# Fitting a nanobody to a BrnT family toxin

A surface that mixes hydrocarbon with charge poses a double problem: a binder must cover the nonpolar groups without stripping water from charged ones and leaving them unpaired. This site on a bacterial BrnT family toxin is such a surface, with largely hydrophobic strands alongside acidic loop residues and charged helical ones.

Target sequence: MKFEWDTKKEKSNIKKHEVSFEQAAYVFSDAYSLTLFDEEHSEDEDRWILLGKSLNEILLVVVHTFRDKDGIEIVRIISARNATKKEQKIYNERCPL

Starting nanobody: EVQLLESGGGEVQPGGSLRLSCAASGFTLSHYWMSWYRQAPGKQREWVSTIEPNGRTTYAESVKGRFTISRDNAKNTLYLQMSSLRAEDTAVYYCARIYVTLGDYGRGGDENVWGQGTLVTVKP

A model of the two together, with the target as the first chain:
Amino acid sequence: MKFEWDTKKEKSNIKKHEVSFEQAAYVFSDAYSLTLFDEEHSEDEDRWILLGKSLNEILLVVVHTFRDKDGIEIVRIISARNATKKEQKIYNERCPL
Amino acid sequence: EVQLLESGGGEVQPGGSLRLSCAASGFTLSHYWMSWYRQAPGKQREWVSTIEPNGRTTYAESVKGRFTISRDNAKNTLYLQMSSLRAEDTAVYYCARIYVTLGDYGRGGDENVWGQGTLVTVKP
Repeated sequence: MKFEWDTKKEKSNIKKHEVSFEQAAYVFSDAYSLTLFDEEHSEDEDRWILLGKSLNEILLVVVHTFRDKDGIEIVRIISARNATKKEQKIYNERCPL
Repeated sequence: EVQLLESGGGEVQPGGSLRLSCAASGFTLSHYWMSWYRQAPGKQREWVSTIEPNGRTTYAESVKGRFTISRDNAKNTLYLQMSSLRAEDTAVYYCARIYVTLGDYGRGGDENVWGQGTLVTVKP
């Protein structure tokens, strides 16, 4: 899986949320991650929201799109933040032990 | 217009099999959490199975190993393959598009969308 992002957006995201997009990329390896389509913000391209675990059991909400470059699917990360307690409950109640 | 149309219900003997279909229109089925629910006479509607956008499937314990949820994205259709049917499986089965929200995201609609249902009867 290949990733891309805007470095200026990552700097802003780190300042605001204390989460890097490198940390966010690890969430895509969580087999129990929850994925949903962001219909409200998918006018130009499909925007997705991913709730899942990064390194050290840190639960993140990652906003991303998919791009196609020469037949290779690229994940473009747009933003990332820590999950709220309510979102942690949603993840825990669906995730099998 | 968003619509879900179930079909494939009918009468079967215990141990028999049926395949339910749910044709979706007005939206891309693979973008959403899609579920089957059922409601037996005099009982509350209960969850049966879910398929997530990423293809992950989950099942109620009462149907695990007997029912299989699947989809055909080219036909925009959801399926429930039911086998080893029992009298307790008698119910109206509903297809649903599930509303899921995470903070400010995931507002594809603001409520679940339901089909009209298809009756499955397992005769004694």

Numbering runs sequentially along each chain and follows no antibody convention. All structures and changes in binding here come from computation, not measurement. Each round alters the template, meaning the best design so far, which at first has no reliably modelled position on the toxin.

## Round 1: serine 30 to arginine, asparagine 54 to aspartate

Computed binding stays about level, and the template is kept. The substitutions add opposite charges to the binder's CDR1 and CDR2 loops, but neither design is placed well enough to reveal contacts.

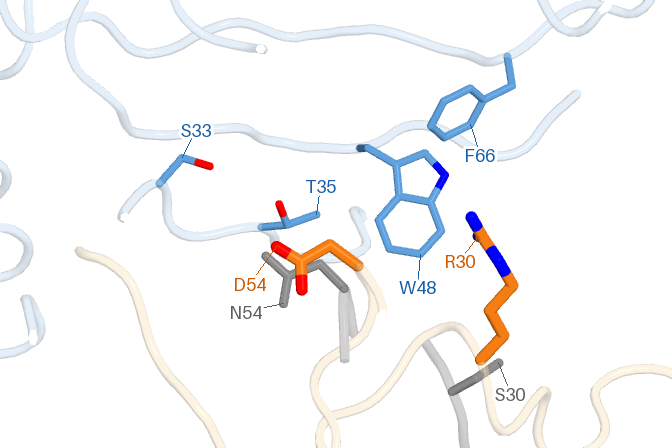
Serine 30 to arginine and asparagine 54 to aspartate, old side chains gray and new ones orange, with target Ser33, Thr35, Trp48 and Phe66 in blue. Each close-up shows one of several predicted models, with close polar atoms joined by dashes; the text counts only contacts that most of the models share.

## Round 2: glutamate 52 to aspartate, arginine 107 to tyrosine

The pair scores below the template. A CDR2 acid shortens and a CDR3 cation becomes aromatic, but with placement still uncertain, no contact explains the decline.

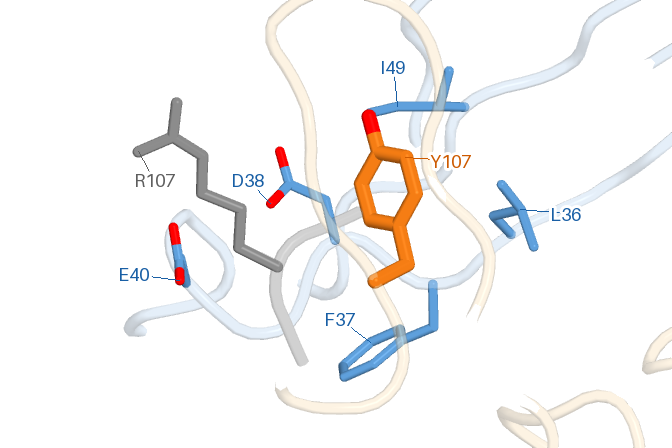
Arginine 107 to tyrosine, with target Leu36, Phe37, Asp38, Glu40 and Ile49.

## Round 3: glycine 103 to glutamate, glycine 106 to asparagine

The predicted effect is positive, and this variant becomes the template. A defined complex emerges, with a backbone hydrogen bond from binder Glu103 to target Glu87, while binder Asn106 finds no lasting partner. Replacing two flexible glycines may restrain CDR3, though neither substitution can be credited alone.

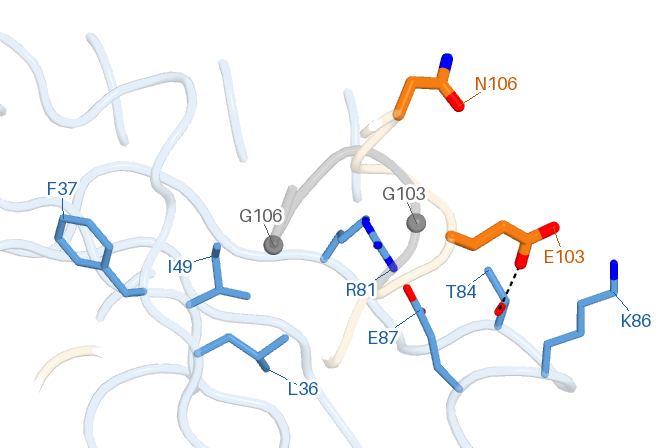
Glycine 103 to glutamate and glycine 106 to asparagine, with target Leu36, Ile49, Arg81 and Glu87.

## Round 4: asparagine 54 to glycine, glutamate 103 to glycine

Computed binding goes down. In the template, Asn54 only grazes target Ser33 and Thr35, and Glu103 bonds to target Glu87. The variant has no settled position, perhaps because glycine loosens one or both loops.

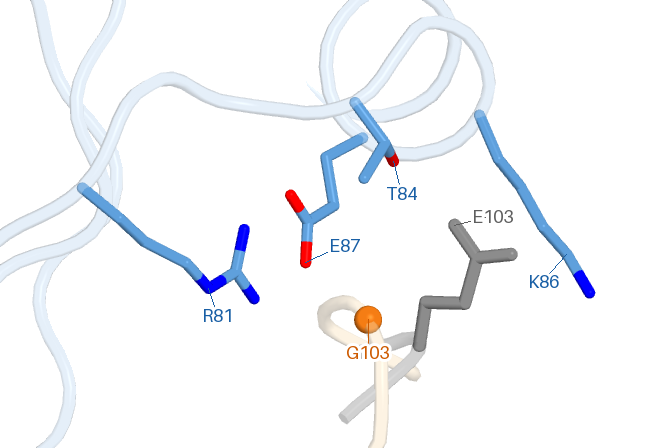
Glutamate 103 to glycine, with target Arg81, Thr84, Lys86 and Glu87.

## Round 5: tyrosine 32 to lysine, glutamate 52 to glutamine

By the model, this variant is far less likely to bind, and its placement is unresolved. The template's Tyr32 rests against target Glu39 and hydrogen-bonds to it, while its Glu52 forms a salt bridge with target Arg94. Lysine lacks the ring and glutamine the charge, and either loss could matter.

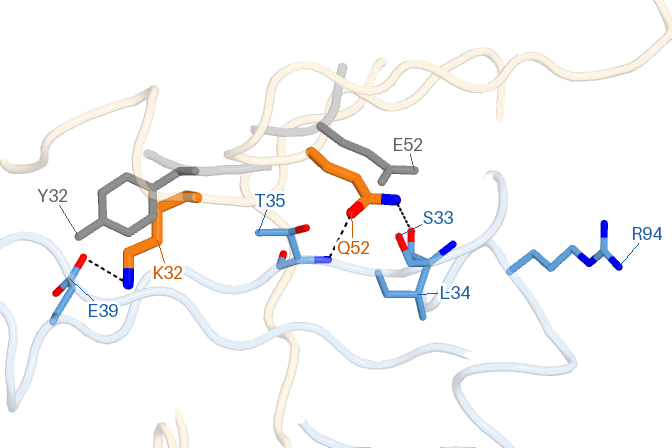
Tyrosine 32 to lysine and glutamate 52 to glutamine, with target Leu34, Thr35, Glu39 and Arg94.

## Round 6: leucine 102 to aspartate

This substitution is predicted to diminish binding sharply. Leu102 of CDR3 nestles against target Leu36, Leu51 and Glu87, whereas the aspartate variant cannot be reliably placed. Burying a carboxylate among leucines, next to another acid, probably incurs both desolvation and repulsion.

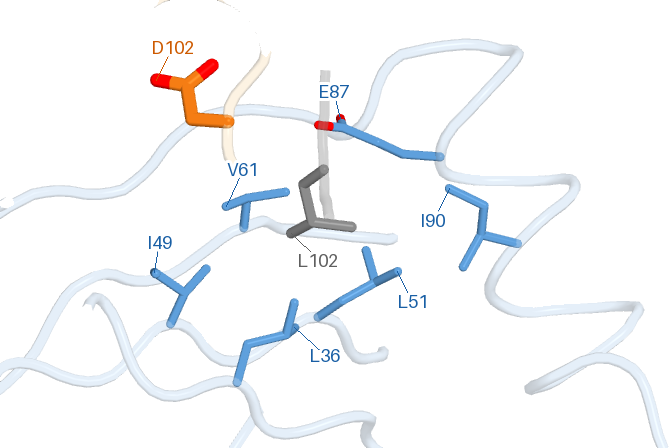
Leucine 102 to aspartate, laid onto the template's pose, with target Leu36, Leu51, Val61 and Glu87.

## Round 7: histidine 31 to methionine, aspartate 104 to tyrosine

The variant scores far below the template and yields no dependable complex. Binder His31 lies against target Phe37 and Trp48 and hydrogen-bonds to Asp46, while binder Asp104 pairs with target Arg81. Methionine cannot donate that hydrogen bond and tyrosine cannot form the salt bridge, but their separate costs are unknown.

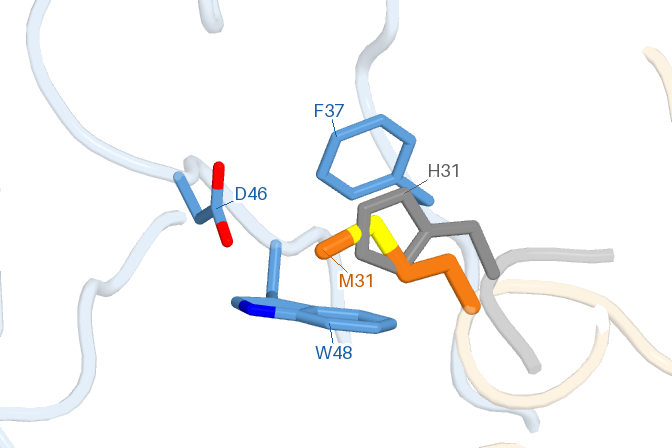
Histidine 31 to methionine, with target Phe37, Asp46 and Trp48.

## Round 8: leucine 102 to valine, tyrosine 105 to lysine

Computed binding falls steeply, and the binder's position becomes uncertain. Valine has less reach toward target Leu36 and Leu51, and lysine replaces a ring that leans on target Ile49. Poorer nonpolar packing along CDR3 is a plausible cause.

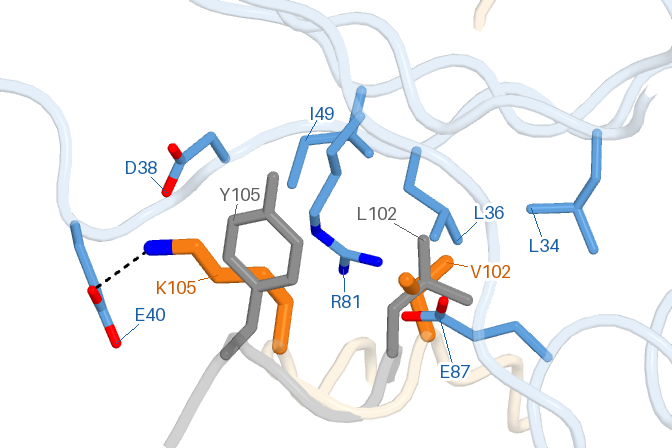
Leucine 102 to valine and tyrosine 105 to lysine, with target Leu34, Leu36, Ile49 and Glu87.

## Round 9: histidine 31 to aspartate, tryptophan 33 to isoleucine

The predicted effect is negative, with no trustworthy new contacts. Aspartate would put an acid where His31 bonds to target Asp46. Isoleucine removes the large ring of binder Trp33, a residue that touches target Leu34 and Cys95 and hydrogen-bonds to the Thr35 backbone. Either CDR1 change may be responsible.

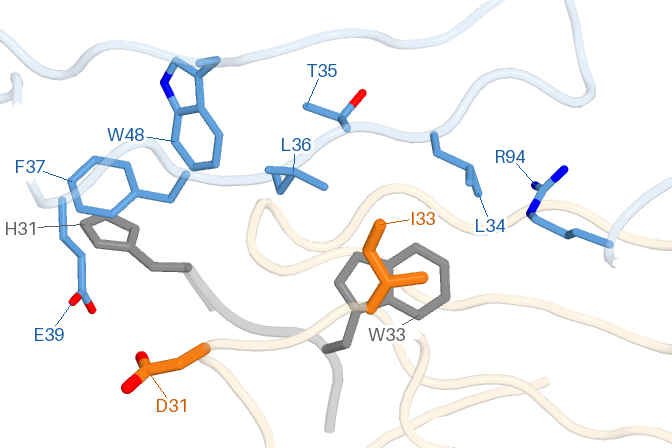
Histidine 31 to aspartate and tryptophan 33 to isoleucine, with target Leu34, Thr35, Phe37 and Trp48.

## Round 10: arginine 56 to threonine, leucine 102 to valine

This pair leaves the nanobody less likely to bind, by the model, and without a clear orientation. Binder Arg56 lies against target Tyr32 and Arg94, despite sharing the latter's charge. Threonine would remove that repulsion, but both substitutions shorten side chains and probably sacrifice packing.

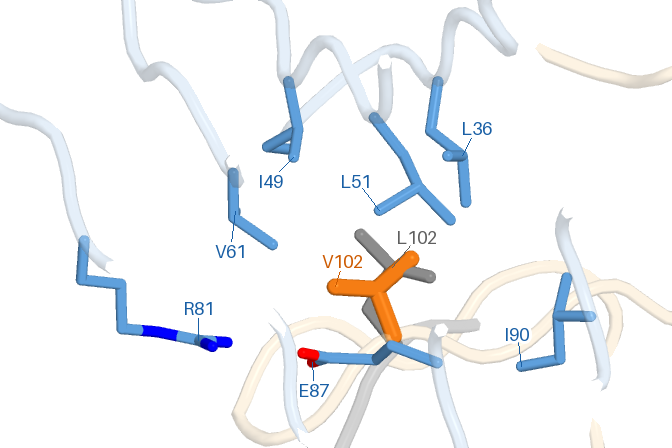
Leucine 102 to valine, with target Leu36, Leu51, Val61 and Glu87.

## Round 11: tryptophan 33 to phenylalanine, aspartate 104 to asparagine

Together these are predicted to boost binding greatly, and both enter the template. Binder Phe33 sits against target Leu34 and Leu36, giving up tryptophan's contacts with Thr35 and Cys95. Binder Asn104 loses the salt bridge to target Arg81 and has no stable partner.

The nanobody also shifts: its Tyr105 moves from target Ile49 to Leu34 and Ile90, and its Arg56 leaves target Tyr32. A better hydrophobic fit may outweigh the lost polar bonds, although the two substitutions' contributions cannot be separated.

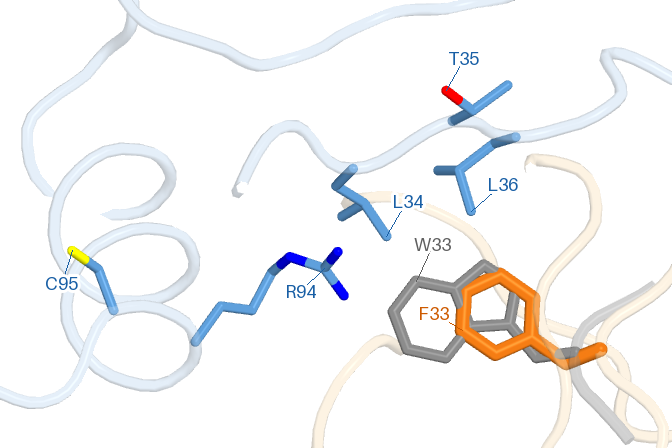
Tryptophan 33 to phenylalanine, with target Leu34, Thr35, Leu36 and Cys95.

## Round 12: valine 100 to isoleucine, glutamate 103 to glycine

The result scores far below the template. Binder Ile100 keeps valine's contact with target Leu36 and adds Leu97. Binder Gly103 makes a backbone hydrogen bond to target Glu87, where the template's glutamate no longer has a steady contact.

However, the nanobody moves. Its His31 loses the bond to target Asp46, its Leu102 leaves Val61, and its Tyr105 slips from Leu34 to Ile49. The local gains apparently fail to repay these losses.

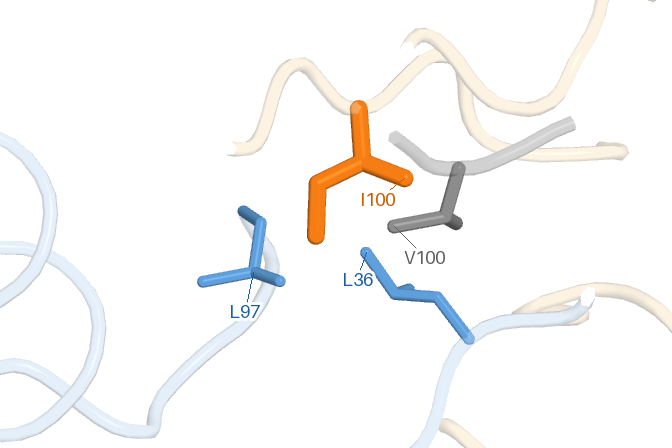
Valine 100 to isoleucine, with target Leu36 and Leu97.

## Round 13: histidine 31 to valine, tyrosine 32 to tryptophan

The predicted effect is strongly negative, and no clear arrangement remains. In the template, these CDR1 residues hydrogen-bond to target Asp46 and Glu39, respectively. Valine's side chain has no donor and tryptophan's holds its donor elsewhere, so both bonds may suffer.

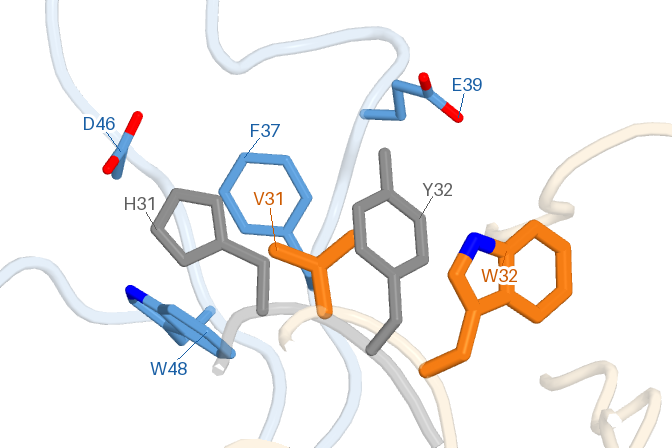
Histidine 31 to valine and tyrosine 32 to tryptophan, with target Phe37, Glu39, Asp46 and Trp48.

## Round 14: asparagine 54 to glycine

Computed binding goes up, and Gly54 joins the template. Asparagine presses against target Thr35, which glycine merely brushes, while binder Arg56 gains packing against target Arg94. Glycine may let CDR2 settle more comfortably. This hints that position 103 causes the decline in round 4, though the template there is different.

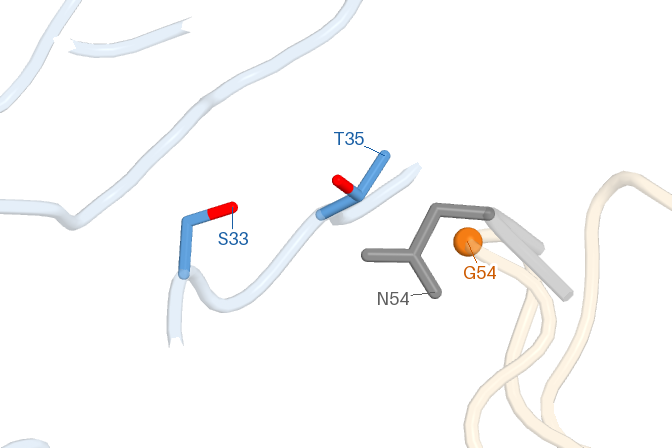
Asparagine 54 to glycine, with target Ser33 and Thr35.

## Round 15: tyrosine 105 to tryptophan

The larger ring is predicted to diminish binding. It still covers target Leu34 and Ile90, but lies against Arg94 without tyrosine's hydrogen bond. Binder Tyr99 also loses its packing and hydrogen bond with target Glu39. Added bulk seems a poor exchange for these interactions.

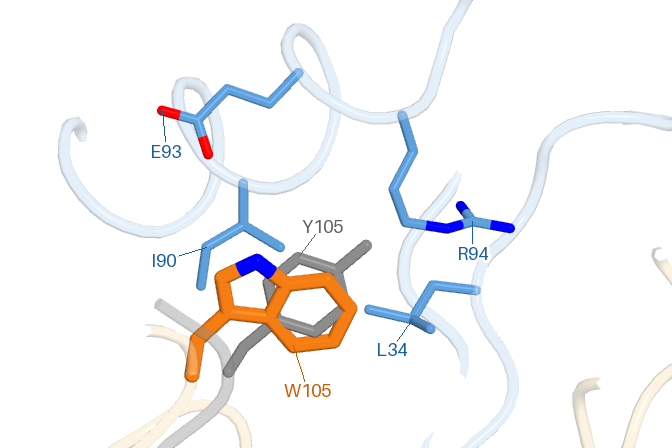
Tyrosine 105 to tryptophan, with target Leu34, Ile90, Glu93 and Arg94.

## Round 16: tyrosine 99 to histidine, threonine 101 to phenylalanine

By the model, this variant is much less likely to bind. Binder His99 loses tyrosine's hold on target Glu39, and Phe101 only skims target Ile90, as threonine does Leu36.

The binder shifts, gaining backbone hydrogen bonds from its Glu103 to target Arg81 and Glu87, and contact between its Tyr105 and target Ile49. Meanwhile, its His31 and Arg56 lose their bonds to target Asp46 and Arg94, and its Leu102 leaves target Val61. As in round 12, the displaced contacts appear to matter more.

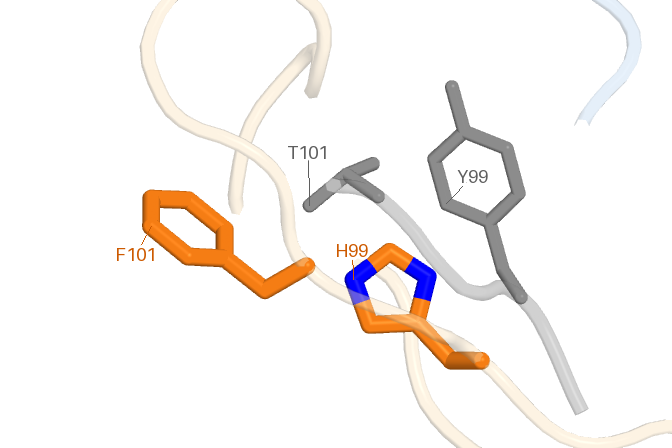
Tyrosine 99 to histidine and threonine 101 to phenylalanine, with the old binder laid onto the new pose and no target residue near enough to draw.

## What the toxin asks of a binder

The best design is the template from round 14, which scores far above the start. It carries tryptophan 33 to phenylalanine, asparagine 54 to glycine, glycine 103 to glutamate, aspartate 104 to asparagine and glycine 106 to asparagine, and its interface is modelled with confidence.

Final nanobody: EVQLLESGGGEVQPGGSLRLSCAASGFTLSHYFMSWYRQAPGKQREWVSTIEPGGRTTYAESVKGRFTISRDNAKNTLYLQMSSLRAEDTAVYYCARIYVTLENYNRGGDENVWGQGTLVTVKP

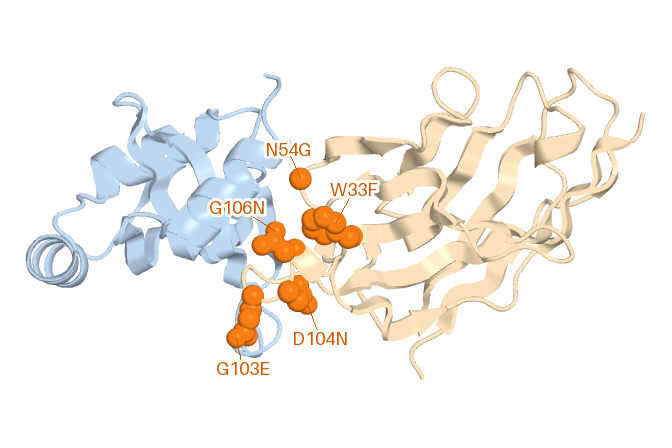
The final complex, target pale blue and binder pale orange, with side chains that differ from the start as orange spheres.

The predictions favor a closely fitted nonpolar centre. Binder Phe33, Val100 and Leu102 converge on target Leu36, with Leu102 also reaching target Leu51 and Val61, while binder Pro53 rests on target Trp48.

Around this centre, they favor rings that also form hydrogen bonds: binder His31 for target Asp46, Tyr32 and Tyr99 for target Glu39, and Tyr105 for target Arg94. That arginine also meets the acid of binder Glu52 and the long side chain of Arg56. Glycine suits binder position 54, and Glu103, Asn104 and Asn106 may act through loop shape.

The predictions argue directly against aspartate at 102 and tryptophan at 105. Paired substitutions also caution against shortening Leu102, replacing His31 or either tyrosine at 32 and 99, and restoring glycine at 103. At this site, a new contact seems worthwhile only when weighed against those it displaces.